The target is the glucose-like IIB component of a bacterial PTS system.

Target sequence: MNYESLAETILHFIGGKENVKEITYCATRLRFTLVDDSKANTATLNATKGVKGVLCRGGQYQIVIGWDVGNVYKEIIRIGNFDAVNWFQ

Starting antibody Fv, with each chain numbered sequentially: VH: EVQLQQSGAELVKPGASVKLSCTASGFTVKDFSMHWVKQRPEQGLEWIGRIFISLDSIKYDPKFQGKATITADTSSNAAYLQLSSLTSEDTAVYFCARLDPLGNYWGQGTLVTVSS VL: DIVLTQSPASLAVSLGQRATISCRASESISDDGIEELHWYQQKPGQPPKLLIYRVSYLDSGIPTRFSGSGSRTDFTLTINPVEADDVATYYCQQDGSYSYAFGGGTKLEIK

Predicted starting complex, target first:
Amino acid sequence: MNYESLAETILHFIGGKENVKEITYCATRLRFTLVDDSKANTATLNATKGVKGVLCRGGQYQIVIGWDVGNVYKEIIRIGNFDAVNWFQ
Amino acid sequence: EVQLQQSGAELVKPGASVKLSCTASGFTVKDFSMHWVKQRPEQGLEWIGRIFISLDSIKYDPKFQGKATITADTSSNAAYLQLSSLTSEDTAVYFCARLDPLGNYWGQGTLVTVSS
Amino acid sequence: DIVLTQSPASLAVSLGQRATISCRASESISDDGIEELHWYQQKPGQPPKLLIYRVSYLDSGIPTRFSGSGSRTDFTLTINPVEADDVATYYCQQDGSYSYAFGGGTKLEIK
Repeated sequence: MNYESLAETILHFIGGKENVKEITYCATRLRFTLVDDSKANTATLNATKGVKGVLCRGGQYQIVIGWDVGNVYKEIIRIGNFDAVNWFQ
Repeated sequence: EVQLQQSGAELVKPGASVKLSCTASGFTVKDFSMHWVKQRPEQGLEWIGRIFISLDSIKYDPKFQGKATITADTSSNAAYLQLSSLTSEDTAVYFCARLDPLGNYWGQGTLVTVSS
Repeated sequence: DIVLTQSPASLAVSLGQRATISCRASESISDDGIEELHWYQQKPGQPPKLLIYRVSYLDSGIPTRFSGSGSRTDFTLTINPVEADDVATYYCQQDGSYSYAFGGGTKLEIK
């Protein structure tokens, strides 16, 4: 188990690469804008080691990771080949 | 209930190839990373590689590139390990495993014996 | 490539005593204060069984007499108290870099 496997698990159970319109993160949470929210498997994601909770809030599908959320975000971007958001600019 | 059932023991000659199977029940192989691990008699564990079908991802330890080929098949719900150009150093038990944040599951192992 | 070196190769411990097993990485495996260092138990004729993940977290159903500690390059599995069921070989494993590595194993026996 590592950040790669956590990122793979999250990406698959959120509905796959094609189900992601946008991804960002802040503080302790991954924040997804999904194409189809019904493709996300919330029960499985809540059962995942390293996932502290799943919330739908403000039109986003949010996954609570913790202080190390940036490590998971980086792996999701790499695996899914998504455009990165630079939070330090 | 998650189970990984591996194919039976193999007795093979040097220079030949062998293909081992690992059939899953209780989950779909395309949804998880499937790993292969080698254990020589009375020795430690060596990671060979893994496949994640739905994310189109395959990785090998450099020591096994050219030796091992990992595949998986969603219709049979199985992962496979092919070993080529067998030598005595390939005599080992080979485990398949599902290793991820949702579980840590291992097959029973398949003994491959390479004997002239 | 990360090499994990376990010591001792084998040890014999009396029932009720403490067993301590060391795992040393050839270079630091810390990534932002996180080490993907895991411990497995393997009994003869069986596959490995996960005991501890990320240095110190017990896997589900593992007794609290197993504990892990360490950071960067030096890691320890502690079994206290040792019970008869603990006769096995113990492996450390890391997967926090581009490769997966296992330690050479430590056989635990009862005196």

All structures and binding effects described here are computed, not measured.

## Step 1

Binding after heavy D31Y with light H38E, Y53K and D95R: predicted to fall sharply. No reliable pose emerges. In the incumbent, heavy D31 hydrogen-bonds to target H12, light H38 and D95 bond to the backbone of target M1, and light Y53 rests against target M1 and K49. The new positive charges may clash with that lysine and the target's amino terminus.

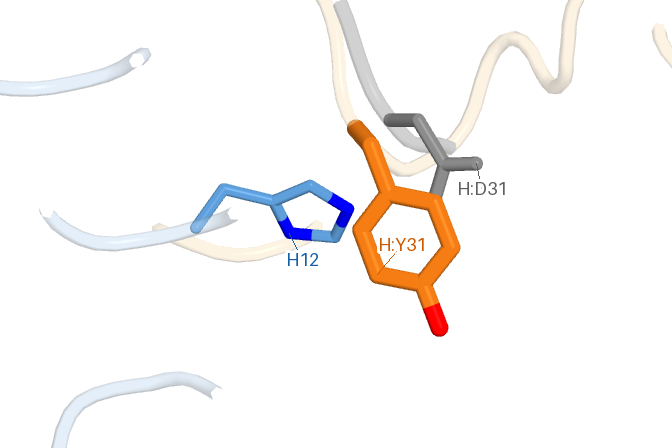
Heavy D31Y overlaid on the earlier pose at target H12, with the old side chain gray, the new orange and target residues blue. The close-ups each come from a single predicted structure, whose polar contacts are dashed; the description keeps to bonds found in a majority of the models.

## Step 2

According to the model, heavy S57D with light D32S and D95N greatly decreases binding. The pose is again uncertain. Light D32 had hydrogen-bonded to target N71, and light D95 to target M1 and N2. Neutralizing them may weaken those bonds, while heavy D57 would bring a like charge near target E8.

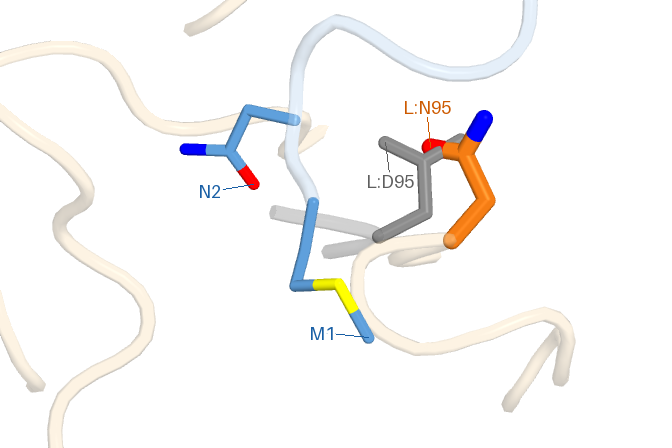
Light D95N beside target M1 and N2.

## Step 3

Predicted verdict on heavy L55I with light Q31 replacing D31 and light E36D: improved. Heavy I55 in CDR-H2 keeps the leucine's contacts with target E8 and L11 and adds H12, suggesting that its branching suits this helix face. The light D31Q change trades a faint contact with target N71 for packing on Y3, while light D36 stays against target N2. All three carry forward.

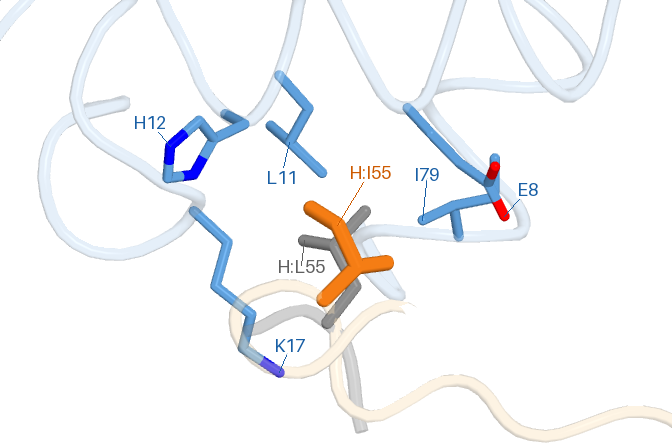
Heavy L55I among target E8, L11 and H12.

## Step 4

Relative to the incumbent, heavy D56G and P101W make a better predicted binder. Heavy W101 in CDR-H3 retains the proline's backbone bond to target K49 and its packing on M1, S5, L6 and K49. It gives up target T48 but reaches N2 and G50, and hydrogen-bonds to S5 and the N2 backbone. The large indole, which can also donate a hydrogen bond, probably explains the gain, since heavy position 56 makes no lasting contact. Both carry forward.

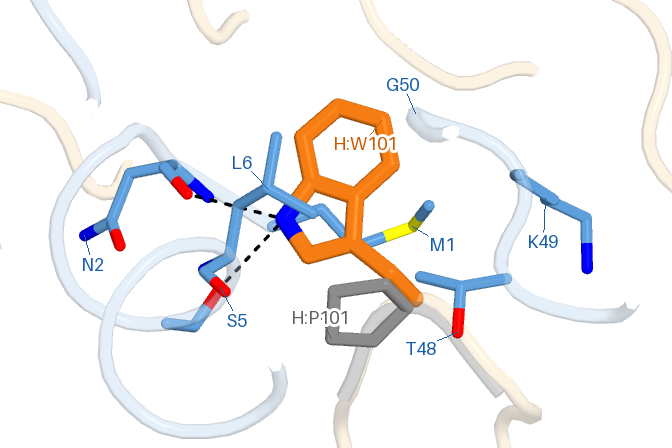
Heavy P101W amid target M1, N2, S5, L6 and K49.

## Step 5

Once heavy R50P and L102Y and light D95S and Y100L are made, the predicted interaction is badly undermined. No dependable pose remains. Proline cannot replace heavy R50's salt bridges to target E4 and E8, and tyrosine may crowd heavy L102's place against target T44, A47 and T48. Light D95 also loses its charge.

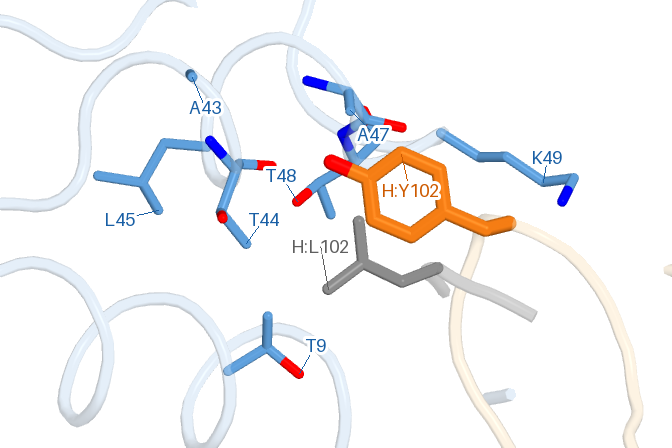
Heavy L102Y overlaid on the earlier pose near target T44, A47 and T48.

## Step 6

Binding after heavy K30L with light D32T and Y53W: predicted to be about unchanged. Light T32 keeps the hydrogen bond to target N71 but loses W67, so a charge seems unnecessary there. Light W53 covers target M1 and K49 as tyrosine did, and heavy L30 only grazes target H12. The incumbent stays.

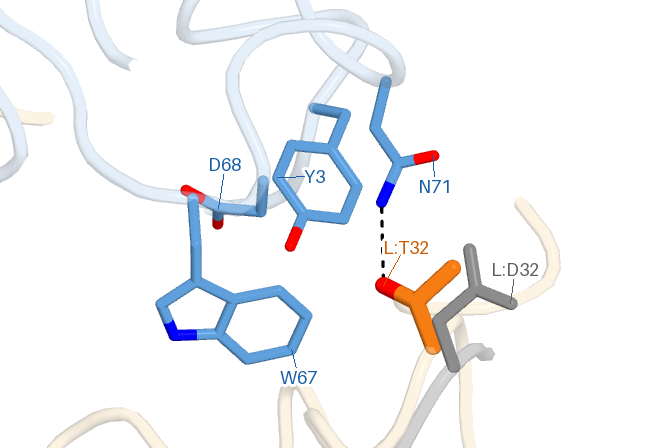
Light D32T near target W67 and N71.

## Step 7

According to the model, heavy S57T with light D59Y, S60D and Y98V increases binding. Heavy T57 turns a marginal contact with target E8 into a hydrogen bond. In CDR-L2, the salt bridge to target K49 passes from light D59 to D60, while light Y59 packs on the lysine, plausibly serving both its charged tip and its hydrocarbon stem. These gains apparently outweigh light Y98's lost contacts with target E4, E75 and R78. All four carry forward.

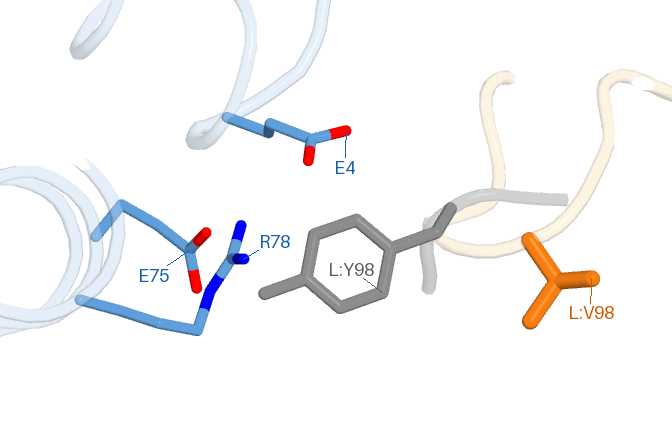
Light Y98V with target E4, E75 and R78.

## Step 8

Predicted verdict on heavy K59H with light H38I, Y59W and G96Y: worsened. Heavy H59 loses the lysine's salt bridge to target E4, and light I38 cannot hydrogen-bond to the backbone of target M1. Light W59 adds packing on M1, evidently too little compensation, and light Y96 finds no steady partner.

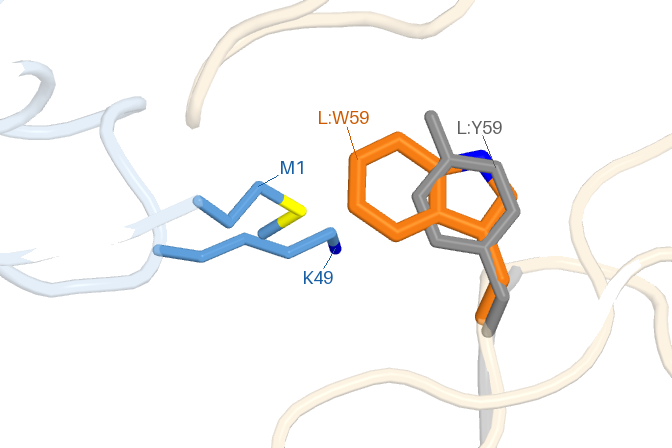
Light Y59W beside target M1 and K49.

## Step 9

Relative to the incumbent, heavy R50Y and I55R with light S97Y make a far poorer predicted binder. The model finds no convincing pose. Tyrosine removes heavy R50's charge pairing with target E4 and E8, and arginine may fit poorly where heavy I55 lay against target L11. Light S97 had only brushed target E4.

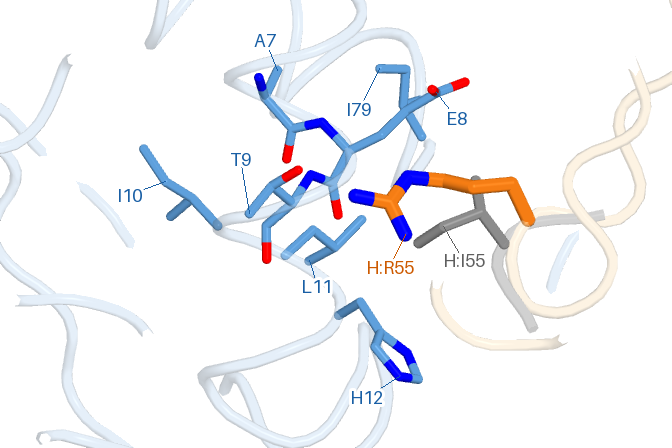
Heavy I55R overlaid on the earlier pose near target E8, L11 and H12.

## Step 10

Once heavy S54Y and W101V and light Q31D are made, the predicted interaction is greatly weakened. Heavy V101 keeps the backbone bond to target K49 and picks up T9 and T48, but loses G50 and the bonds to N2 and S5. Light D31 loses the glutamine's hydrogen bond to target N71. Heavy Y54 extends from target H12 to G16 without rescuing the design.

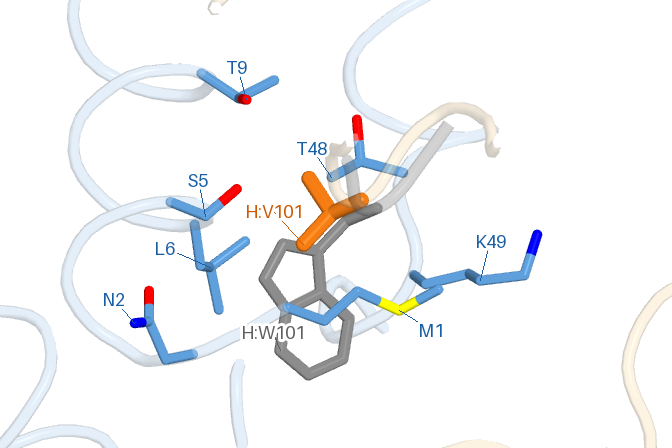
Heavy W101V among target M1, S5, L6, T9 and K49.

## Step 11

Binding after light D36R, D60N and S97A: predicted to drop steeply. No trustworthy pose is found. Arginine puts bulk and positive charge where light D36 met target N2, near the amino terminus, and light N60 cannot form the salt bridge to target K49. Either could be responsible.

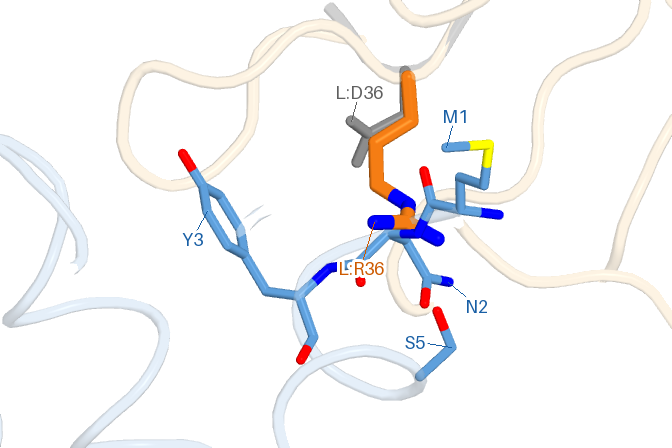
Light D36R overlaid on the earlier pose near target M1 and N2.

## Step 12

According to the model, heavy W101P with light Q31D decreases binding. Both restore starting residues. Proline retains the backbone bond to target K49 but forfeits those to N2 and S5, while light D31 only skims target Y3 and N71. Light R54 also loses its salt bridge to target D68. The two reversions cannot be weighed separately.

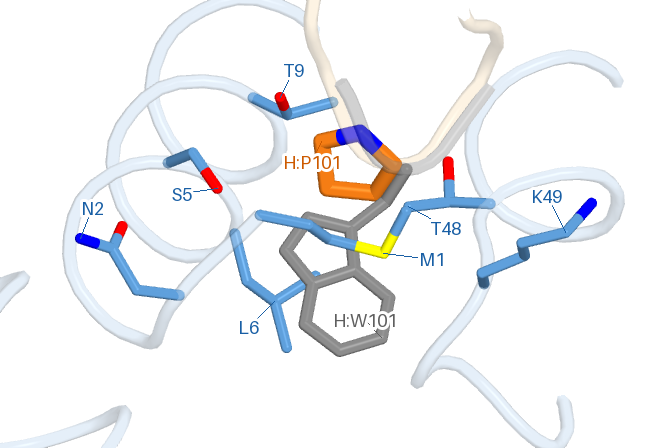
Heavy W101P with target M1, N2, S5 and K49.

## Step 13

Predicted verdict on heavy I55L and W101P with light Q31D and Y59D: much worsened. Besides the hydrogen bonds lost at heavy 101 and light 31, heavy L55 leaves target H12 and heavy T57 stops bonding to target E8. Light D59 swaps packing on target K49 for a salt bridge. The steeper fall than in step 12 suggests that heavy I55, light Y59 or both contribute.

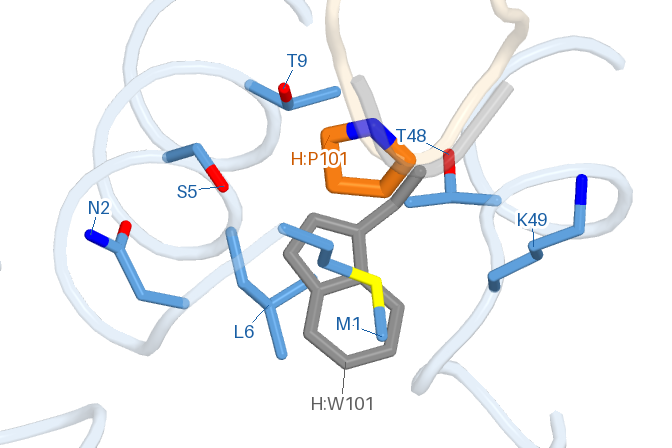
Heavy W101P near target S5, L6, T48 and K49.

## Step 14

Relative to the incumbent, heavy T57S with light Q31P, Y59F and D60I makes a much poorer predicted binder. Light F59 still packs on target K49, but light I60 abandons the salt bridge. Heavy S57 loses the bond to target E8, and light P31 leaves target Y3 and N71. Polar contacts thus disappear at several sites, likely adding up.

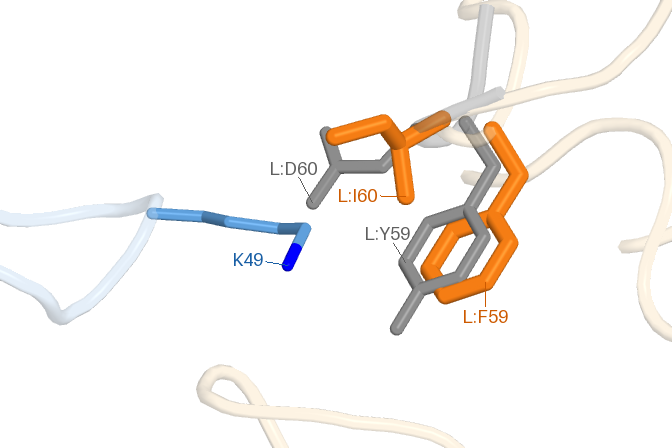
Light Y59F and D60I beside target K49.

## Step 15

Once light D95Y and G96H are made, the predicted interaction is weakened. In CDR-L3, light Y95 keeps its backbone bond to target N2 and gains a hydrogen bond to E4, but loses M1. Light H96 makes no stable contact. Aspartate may suit the target's amino terminus better than the other residues tried at light 95, though none was tested alone.

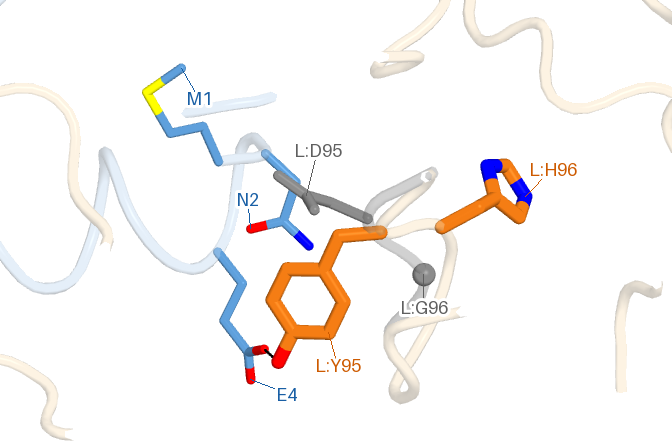
Light D95Y and G96H near target M1, N2 and E4.

## Step 16

Binding after light Y59V, G96E and Y100L: predicted to be reduced. Light V59 no longer reaches target K49, and light D60 loses its salt bridge too, hinting that the ring helps position the lysine. Light E96 gains a backbone bond to target N2, while light L100 loses a marginal contact there.

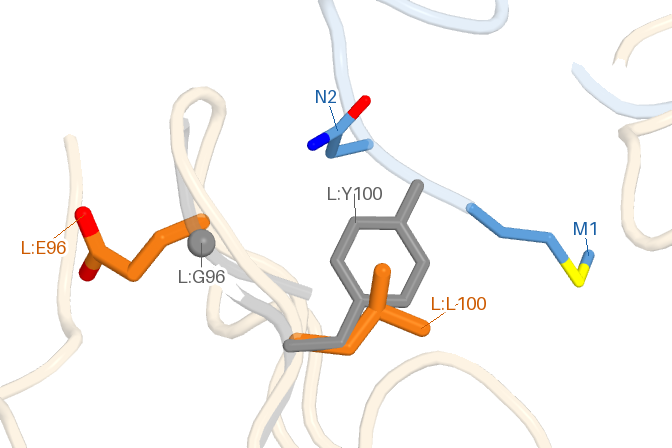
Light G96E and Y100L near target M1 and N2.

## Step 17

According to the model, heavy D31W with light D32S greatly decreases binding. No credible pose results. The aspartates had hydrogen-bonded to target H12 and N71, respectively. Both aromatics tried at heavy 31 accompany a lost pose, but so does serine both times at light 32, leaving the cause unresolved.

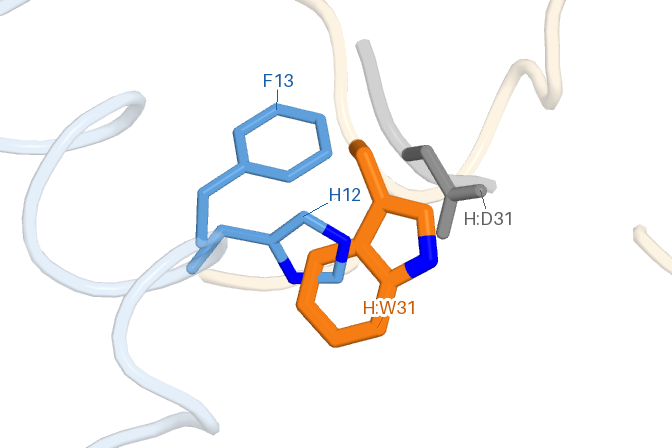
Heavy D31W overlaid on the earlier pose near target H12 and F13.

## What the predictions favor

The best design comes from step 7 and is predicted to bind far better than the start, with a confidently modelled interface. It carries heavy L55I, D56G, S57T and P101W, and light D31Q, E36D, D59Y, S60D and Y98V.

Final sequence: VH: EVQLQQSGAELVKPGASVKLSCTASGFTVKDFSMHWVKQRPEQGLEWIGRIFISIGTIKYDPKFQGKATITADTSSNAAYLQLSSLTSEDTAVYFCARLDWLGNYWGQGTLVTVSS VL: DIVLTQSPASLAVSLGQRATISCRASESISQDGIEDLHWYQQKPGQPPKLLIYRVSYLYDGIPTRFSGSGSRTDFTLTINPVEADDVATYYCQQDGSVSYAFGGGTKLEIK

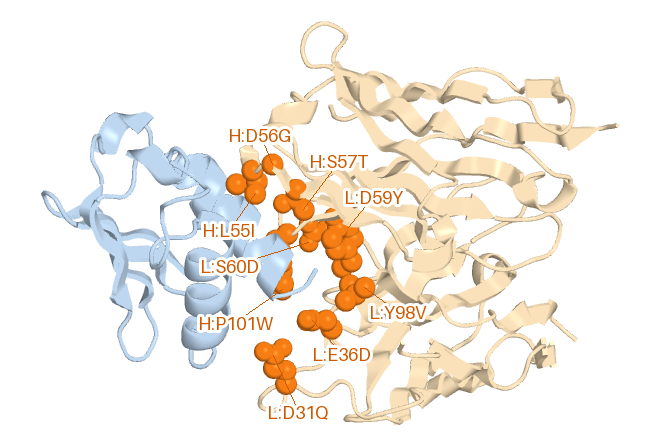
The final complex, with the target pale blue, the binder pale orange and changed side chains as orange spheres.

Because changes came in groups, individual preferences are inferences. The predictions favor tryptophan at heavy 101, between the target's first residues and its K49 loop, with heavy L102 alongside. The target's first helix takes positive charges at heavy R50 and K59 for E4 and E8, a hydroxyl at heavy T57 for E8, branched heavy I55 for L11 and H12, and heavy D31 for H12.

Target M1 and N2 favor light H38, D36 and D95. Target K49 favors aromatics at light 53 and 59 with an acid at light 60, and target N71 favors hydrogen-bonding partners at light 31 and 32.

Avoid adding positive charge near the target's amino terminus, shrinking heavy W101, removing the salt bridges to target E4, E8 and K49, or trading established hydrogen bonds for bulk.